# Antibody recognition of FAD assembly factor SdhE

The target is FAD assembly factor SdhE from the Terrabacteria group, or possibly one domain of it.

Target sequence: MNPQLLRHLWSLVERSQSSHLLALDDHGLVCWLLEQFVGQQPINQSEADQLHHYIRDKIPLIRDLAQEH

The binder is an antibody Fv, starting from: VH: QVQLVQSGGGLVKPGGSLRLSCAASGFTFSNYEMSWIRQAPGKGLEWVSDISNDGSKTEYADFVKGRLTISRDNVKNSMYLHMNSLRVEDTAVYYCARRNSGFDVWGQGTLVTVSA VL: EIVMTQSPGTLSLSPGETATLSCRASQMVVRIYLAWYQQRRGQAPRLLIYGASNRATDTPDRFRGSGSGTDFILTISRLEPEDFAVYYCQYHFEKYSTFGQGTKLEIK

Folding the sequences together gives this model.
């Protein structure tokens, strides 16, 4: 996966409101983050598929980081 | 010039088998995921199955239940739907489609009729 | 499982009018996987809109897609006779692949 996409994703997570992230179920969290990402940076479907799988794998870490705020 | 040409289909009795074919031309077939979509007479579109560009990953709708098998041959630029244990409710026009941003290329459709 | 629900089921309008077709997902979906298709009688479906709002090749600019989350709209301005057809929305990602039931746009 392009390291630029990863940097933008984690920046997006950091900028997102913690209470909102923690209120979403697994499906909602993945979809919401992807939706925000696509709204900020154009990506093709292959890149979207890669981000989708990556976010799903990182849900526990995303929630841990959101709880620390 | 980009096109998908379908063949196969026809009338078969319940429990029967059939193989549908989809031949691609005008594009690099091995770069694209491919799909089967069906449409029962007078009904809407229903997704059946996907196959990845290299054939290593397949997905099926729940109603398939192991009866239909998708495959592809990137040397022959062709995709197949192997249909077994056919039921009356499998009666439909079957379309092959190329996945890009959405399904941007469709075959002409092949009618499969399952009737006693 | 994601269910795509289209409304209305049938829409009766005259050429020159504007059609508004709705598609609602049962769960939040990512707009990049949301597409709209046109199917004229006796023909294969044709891609109109991908990524919720991007017109496919040869889609006239009177076709506009919008929406995000669970609610998506296809707007067809200045209806032409060839626009009277059935329209399907679709969400497609792995086994979360489903079409709406369709909206039939018919001439009044």
């Amino acid at each position: 996966m392009n390291p630029q996409l990863l940097r933008h994703l984690w920046s997006l997570v950091e900028r997102s409101q913690s209470s909102h992230l923690l209120a979403l179920d697994d499906h909602g969290l993945v979809c919401w983050l992807l939706e925000q990402f696509v709204g900020q940076q154009p990506i093709n479907q292959s890149e979207a598929d890669q981000l989708h799988h990556y976010i799903r794998d990182k849900i526990p870490l995303i929630r841990d980081l959101a709880q620390e705020h | 010039q980009v096109q998908l040409v379908q063949s196969g289909g026809g009338l078969v009795k319940p429990g029967g088998s059939l193989r549908l074919s989809c031949a691609a031309s005008g594009f690099t077939f091995s770069n694209y995921e491919m799909s089967w979509i069906r449409q029962a007479p007078g009904k809407g579109l229903e997704w059946v199955s996907d196959i990845s560009n290299d054939g290593s990953k397949t997905e099926y709708a729940d109603f398939v239940k192991g009866r239909l098998t998708i495959s592809r041959d990137n040397v022959k630029n062709s995709m197949y739907l192997h249909m077994n244990s056919l039921r009356v409710e499998d009666t439909a026009v079957y379309y092959c489609a190329r996945r890009n941003s959405g399904f941007d290329v469709w075959g002409q459709g092949t009618l499969v009729t399952v009737s006693a | 499982e994601i269910v795509m629900t289209q409304s209305p089921g049938t829409l009766s309008l005259s050429p020159g009018e504007t059609a508004t077709l709705s598609c609602r997902a049962s769960q939040m979906v990512v707009r990049i996987y949301l597409a709209w298709y046109q199917q004229r009688r006796g023909q294969a479906p044709r891609l109109l809109i991908y990524g919720a709002s991007n017109r496919a090749t040869d889609t006239p600019d009177r076709f506009r897609g919008s929406g995000s989350g669970t609610d998506f709209i296809l707007t067809i301005s200045r209806l032409e006779p060839e626009d009277f057809a059935v329209y399907y929305c679709q969400y497609h990602f792995e086994k979360y692949s489903t079409f709406g039931q369709g909206t039939k746009l018919e001439i009044k």

The site is largely helical. It combines the target's nonpolar Cys31, Trp32, Leu34, Val38, Ile43 and Ala48 with acidic Glu35 and Asp49 and polar His27, Gln45, His52 and His53. The starting antibody meets it mainly through the light-chain loops CDR-L1 and CDR-L3.

Antibody residues are labelled heavy or light and numbered sequentially along each chain. Each step modifies the template, the best design so far. All structures and binding effects are computed rather than measured, and may be mistaken.

Step 1. With the starting design as the baseline, asparagine in place of light Gln27 and tyrosine in place of light Met28 leave predicted affinity about level. The asparagine adds a hydrogen bond to target Asp25, and the tyrosine reaches target Leu24 while keeping the methionine's contacts. However, heavy Arg99 loses its hydrogen bond to target Gln45 and its salt bridge to Asp49. Gains and losses may cancel, and the template stays.

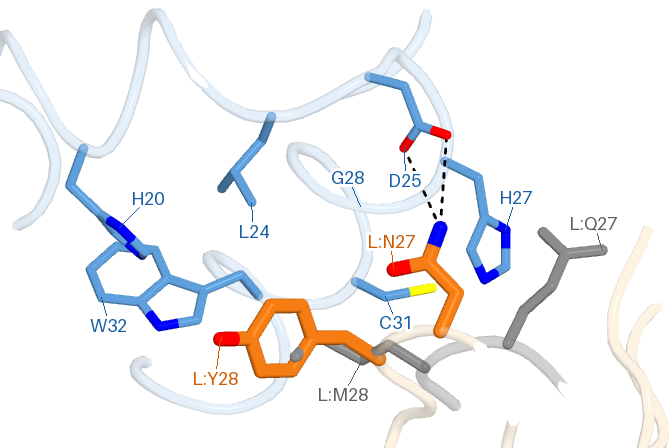
Light Gln27 to asparagine and Met28 to tyrosine near target Leu24, Asp25, His27 and Trp32, with old side chains gray, new ones orange and target residues blue. The close-ups each come from a single predicted structure, whose polar contacts are dashed; some don't hold up in repeat predictions, and the text doesn't count them.

Step 2. Lysine in place of light Tyr33, with tyrosine in place of light Glu94, is predicted to bind far worse than the template. The original tyrosine lies against target Ala48 and Asp49 and hydrogen-bonds to both, while the glutamate bonds to target His53. The variant cannot be placed reliably, so losing these interactions is only a possible cause.

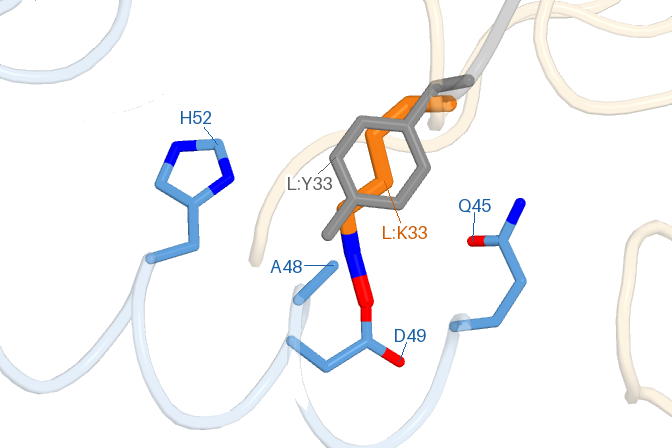
Lysine in place of light Tyr33, with target Gln45, Ala48, Asp49 and His52.

Step 3. The variant with methionine in place of light Tyr33 and leucine in place of light Phe93 is judged by computation to bind better. Methionine gives up the tyrosine's hydrogen bonds but rests against target Gln45, Ala48 and Asp49, and leucine keeps contact with target Asp49 and His52. Light Glu94 now bonds to target His52, and to the backbone of His53 instead of its side chain. Slimmer nonpolar side chains may fit this helix more easily. Both substitutions enter the template.

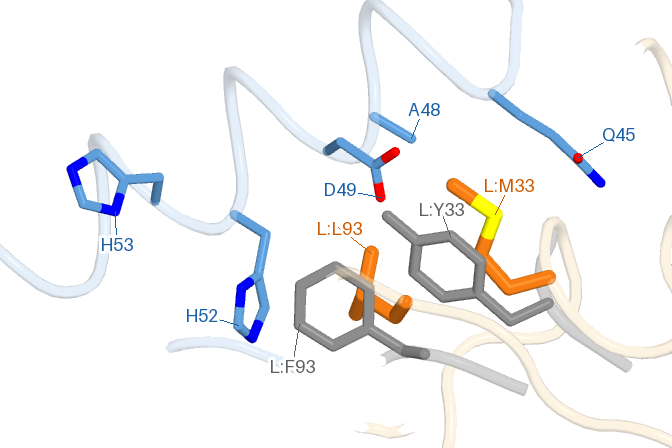
Light Tyr33 to methionine and Phe93 to leucine, with target Ala48, Asp49 and His52.

Step 4. The expected effect of arginine in place of light Ile32 is severely detrimental. Isoleucine sits against target Val38, Ile43 and Ala48, with a backbone hydrogen bond to Gln45. No dependable structure emerges for the variant, but a long, charged side chain probably suits this nonpolar patch poorly.

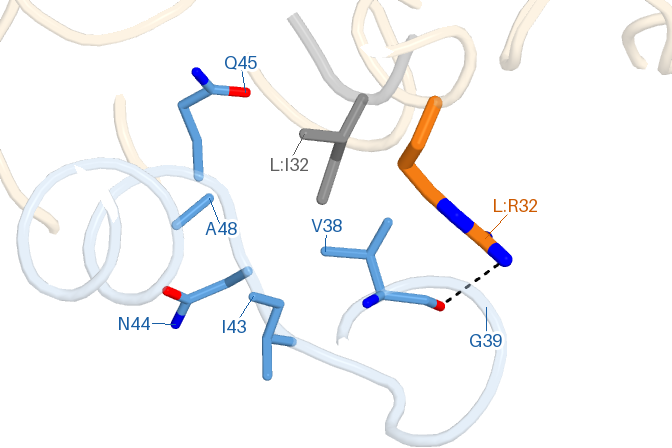
Arginine in place of light Ile32, with target Val38, Ile43 and Ala48.

Step 5. According to the model, tyrosine in place of light Gln27 probably lowers affinity. Glutamine only grazes target His27, whereas the ring settles against it. The added contact does not explain the decline.

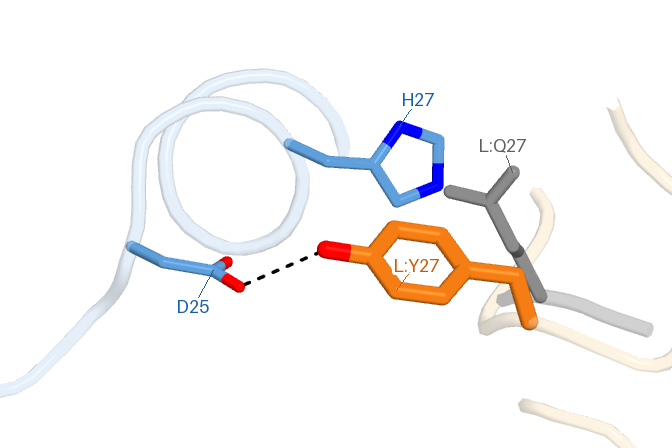
Tyrosine in place of light Gln27, with target Asp25 and His27.

Step 6. With lysine in place of light Ile32 and glutamine in place of light Met33, computed affinity falls steeply. The original pair covers the target from Val38 and Ile43 to Ala48 and Asp49. The variant's position is uncertain, though burying charged and polar groups here would plausibly carry a cost in lost hydration.

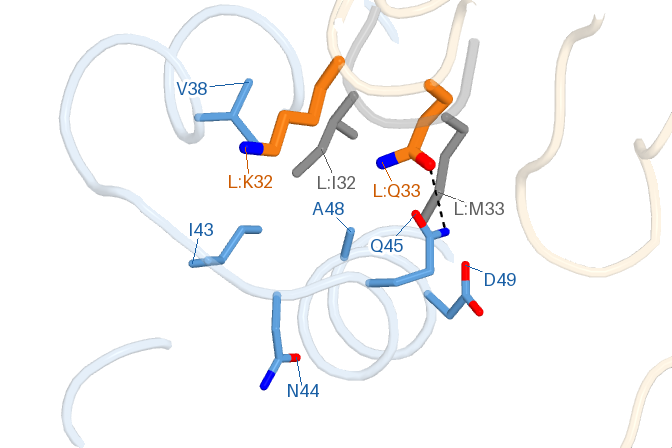
Light Ile32 to lysine and Met33 to glutamine, with target Val38, Ile43, Ala48 and Asp49.

Step 7. Relative to the template, aspartate in place of heavy Asn100 and tryptophan in place of light Met28 raise predicted affinity. The aspartate, like the asparagine, only brushes target Gln45. Tryptophan keeps the backbone hydrogen bond to target His27 and extends the packing from Cys31 to Trp32 and Glu35. Light His92 gains a hydrogen bond to target Asp49, while light Arg31 loses its salt bridge to target Glu35. The broad indole ring may help, but neither substitution is tested alone. Both are carried forward.

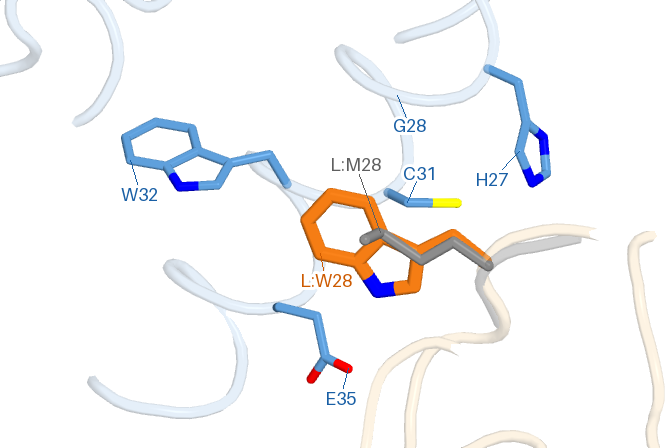
Tryptophan in place of light Met28, with target His27, Cys31, Trp32 and Glu35.

Step 8. Glycine in place of light Lys95 gives better predicted binding than the template. Lysine has no stable contact with the target, and glycine scarcely reaches its Asp49. Nearby, light His92 shifts its hydrogen bond from target Asp49 to Gln45, and light Glu94 trades packing against target His52 for Asp49. Glycine's small size and backbone freedom may let CDR-L3 settle differently. It joins the template.

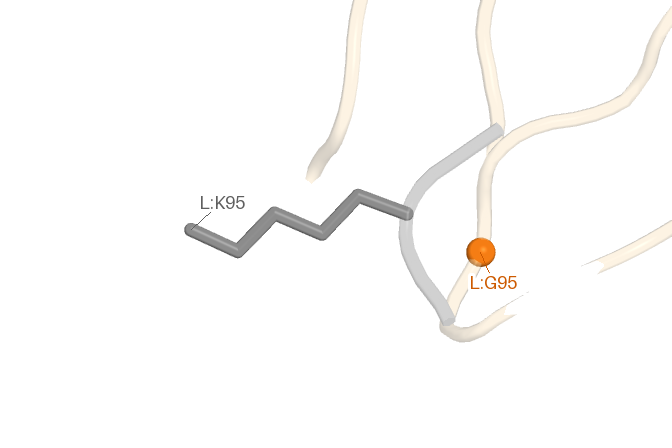
Glycine in place of light Lys95, with the earlier binder superimposed on the new pose.

Step 9. The variant with histidine in place of light Glu94 and arginine in place of light Gly95 is judged far weaker in modelled binding. Histidine keeps the backbone bond to target Asp49 but lacks the glutamate's hydrogen bonds to His52 and His53, and arginine finds no lasting partner. The disturbance appears to spread: light Ile32 loses its backbone bond to target Gln45, and light Met33 moves from target Ala48 and Asp49 to His52.

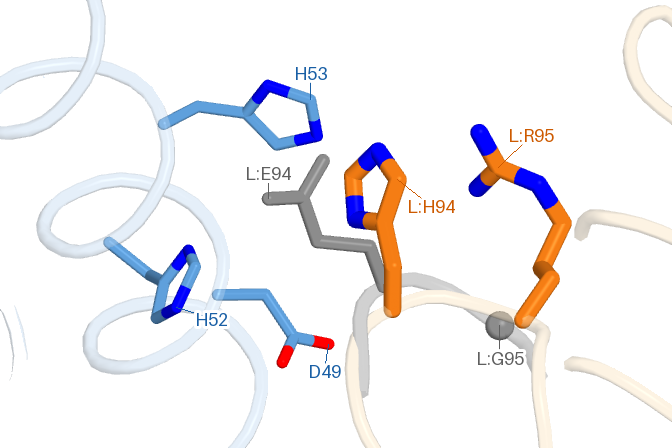
Light Glu94 to histidine and Gly95 to arginine, with target Asp49, His52 and His53.

Step 10. The predicted effect of proline in place of light Val29 is strongly detrimental. Valine makes only marginal contact with target Glu35, but it lies between CDR-L1 residues that engage the target closely. Proline restricts the backbone and removes an amide hydrogen, so it may distort the loop, although no trustworthy structure is available to show this.

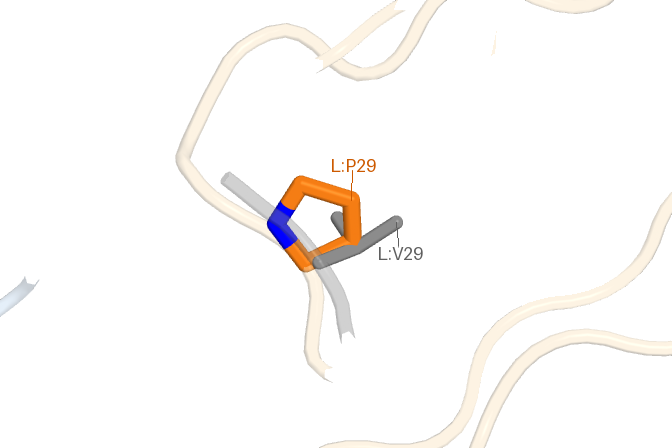
Proline in place of light Val29, with no target residue near enough to draw.

Step 11. By the model's estimate, threonine in place of both heavy Gly102 and light Trp28 probably lowers affinity greatly. The light-chain threonine retains the backbone bond to target His27 but loses the ring's packing against Gly28, Cys31, Trp32 and Glu35, presumably because it is too short. The heavy-chain threonine loses glycine's faint contact with target Gln45. Hydrogen bonds from light His92 to target Gln45 and from light Glu94 to target His52 also disappear.

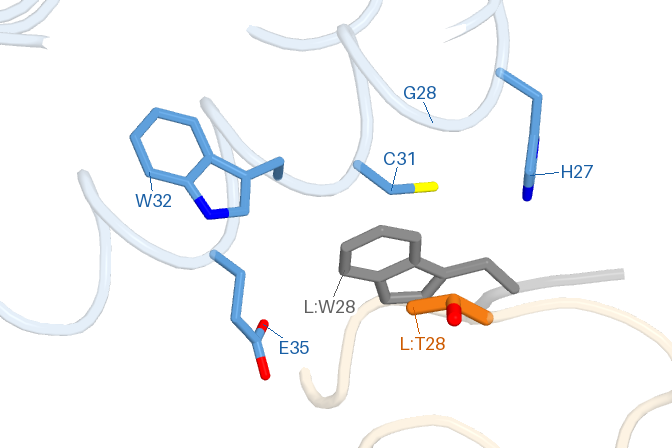
Threonine in place of light Trp28, with target Gly28, Cys31, Trp32 and Glu35.

Step 12. With valine in place of light Gly95, computed affinity declines sharply. Valine makes no persistent target contact, light His92 loses its bond to target Gln45, and light Glu94 no longer lies against target Asp49. Both interactions arrived with the glycine, which supports the inference that this position acts through loop shape.

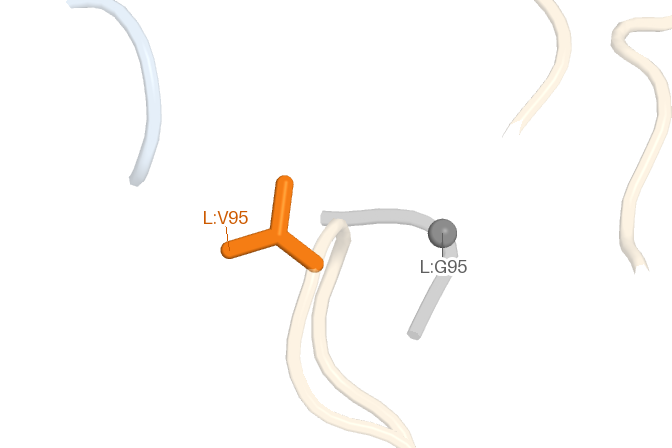
Valine in place of light Gly95, with the earlier binder superimposed on the new pose.

Step 13. Against the template, tyrosine in place of heavy Arg99 and leucine in place of light Ile32 greatly lower predicted affinity. The arginine by now only skims target Gln45, while the isoleucine covers target Val38, Ile43 and Ala48. Leucine is similarly nonpolar, so shape may matter, but the paired change and an unresolved binding geometry leave the cause open.

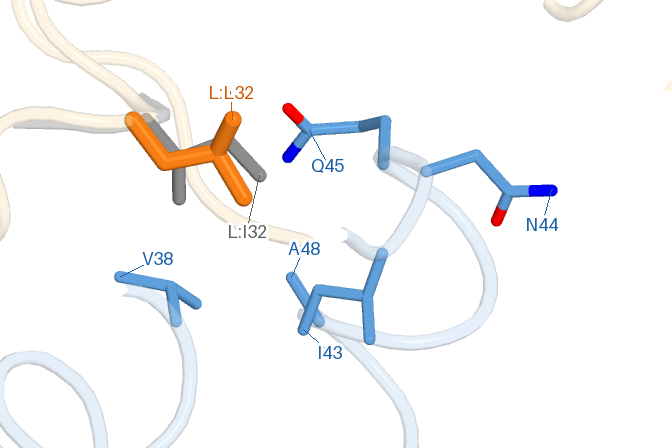
Leucine in place of light Ile32, with target Val38, Ile43 and Ala48.

Step 14. Serine in place of heavy Gly102, with valine in place of light Glu94, is predicted to bind far worse. Valine's side chain cannot reproduce the glutamate's hydrogen bonds to target His52 and His53, and serine adds bulk near target Gln45. Either could contribute, and the modelled complex is too uncertain to separate them.

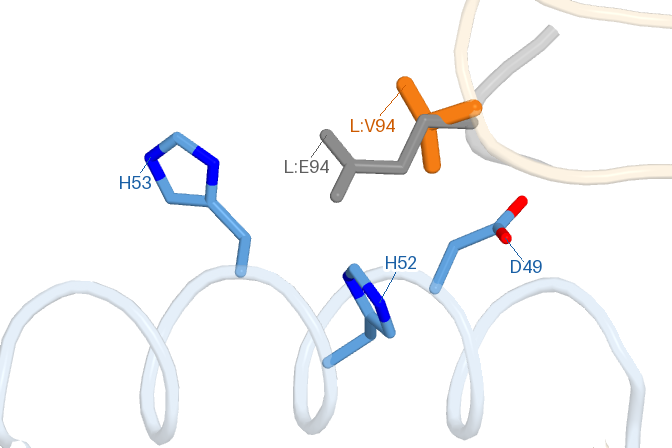
Valine in place of light Glu94, superimposed on the earlier pose, with target Asp49, His52 and His53.

Step 15. The variant with serine in place of light Ile32 and proline in place of light Leu93 is judged by computation to bind much more weakly. Serine offers little to the target's nonpolar patch around Ile43, and proline may bend CDR-L3 where leucine rests on target His52. Both ideas rest on chemistry, since the variant has no reliable placement.

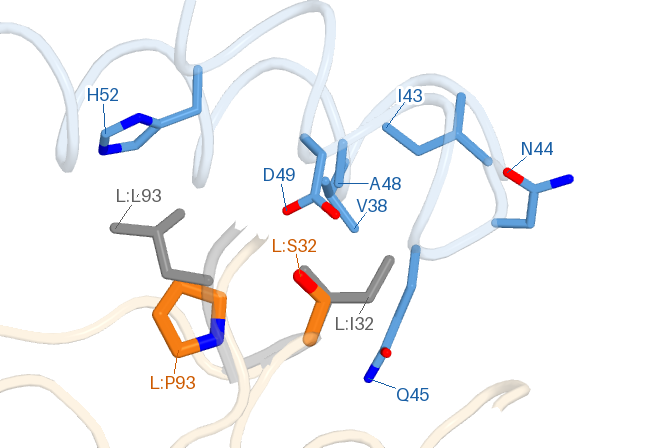
Light Ile32 to serine and Leu93 to proline, superimposed on the earlier pose, with target Val38, Ile43, Ala48 and His52.

Step 16. The expected effect of serine in place of heavy Gly102 and valine in place of light Ile32 is highly detrimental. Valine keeps isoleucine's branching but is a carbon shorter, and may cover target Val38, Ile43 and Ala48 less fully. No clear binding arrangement emerges, and the serine, also present in step 14, could equally be responsible.

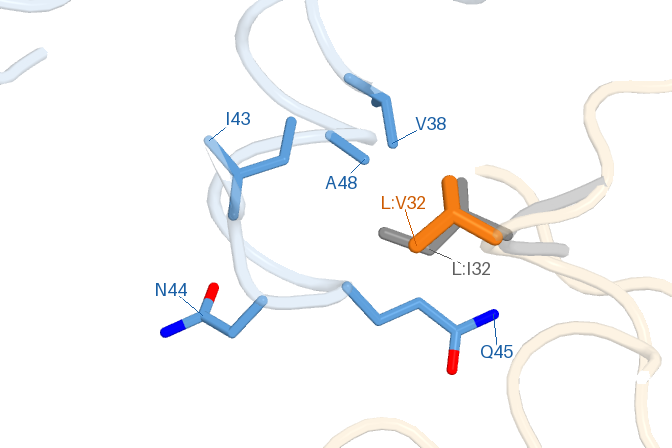
Valine in place of light Ile32, with target Val38, Ile43 and Ala48.

Step 17. According to the model, phenylalanine in place of light Trp28 and histidine in place of light Arg31 probably reduce affinity by a wide margin. The smaller phenyl ring keeps contact with target Cys31 and Glu35 but loses Gly28 and Trp32. Histidine adds a hydrogen bond to target Glu35, and light His92 switches from target Gln45 back to Asp49. The new bonds apparently do not offset what is lost.

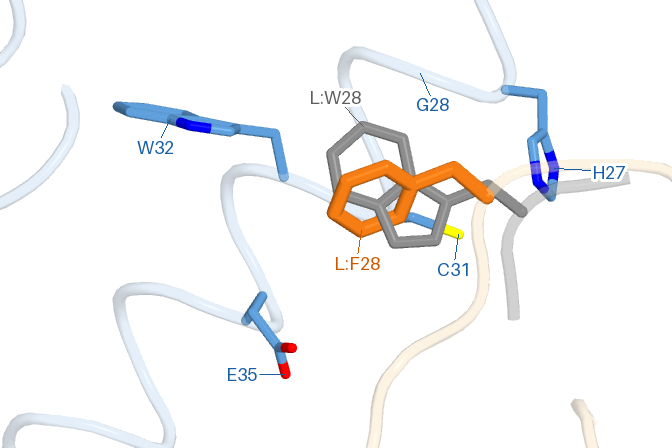
Phenylalanine in place of light Trp28, with target Gly28, Cys31, Trp32 and Glu35.

The best design overall is the template from step 8, which is predicted to bind far better than the start and has a confidently modelled interface. It carries heavy Asp100 and light Trp28, Met33, Leu93 and Gly95.

Final sequence: VH: QVQLVQSGGGLVKPGGSLRLSCAASGFTFSNYEMSWIRQAPGKGLEWVSDISNDGSKTEYADFVKGRLTISRDNVKNSMYLHMNSLRVEDTAVYYCARRDSGFDVWGQGTLVTVSA VL: EIVMTQSPGTLSLSPGETATLSCRASQWVVRIMLAWYQQRRGQAPRLLIYGASNRATDTPDRFRGSGSGTDFILTISRLEPEDFAVYYCQYHLEGYSTFGQGTKLEIK

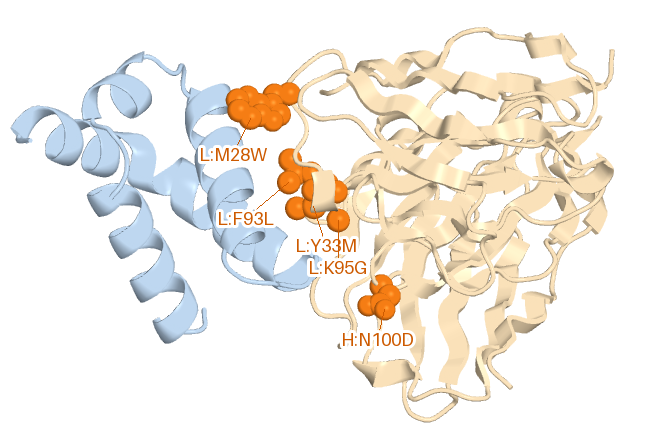
The final complex, with the target pale blue, the binder pale orange and side chains that differ from the start as orange spheres.

The predictions favor an interface carried by the light chain. In CDR-L1, they favor a broad ring at light Trp28, spread over target Gly28, Cys31, Trp32 and Glu35, and a flexible nonpolar side chain at light Met33, against target Ala48 and Asp49. Light Val30 and Arg31 also meet target Glu35, and light Ile32 covers the target's Val38, Ile43 and Ala48. Every variant replacing that isoleucine fares far worse, although only arginine is tested alone.

In CDR-L3, the favored pattern is aliphatic light Leu93 against target His52, a carboxylate at light Glu94 bonding to target His52 and His53, and glycine at light position 95. Light His92 and a backbone hydrogen bond involving heavy Ser101 secure target Gln45.

The predictions argue against charge at light position 32, proline at light 29, tyrosine at light 27 and bulk at light 95. Less certainly, because the evidence comes from paired substitutions, they also discourage shrinking light Trp28, replacing light Glu94 or enlarging heavy Gly102.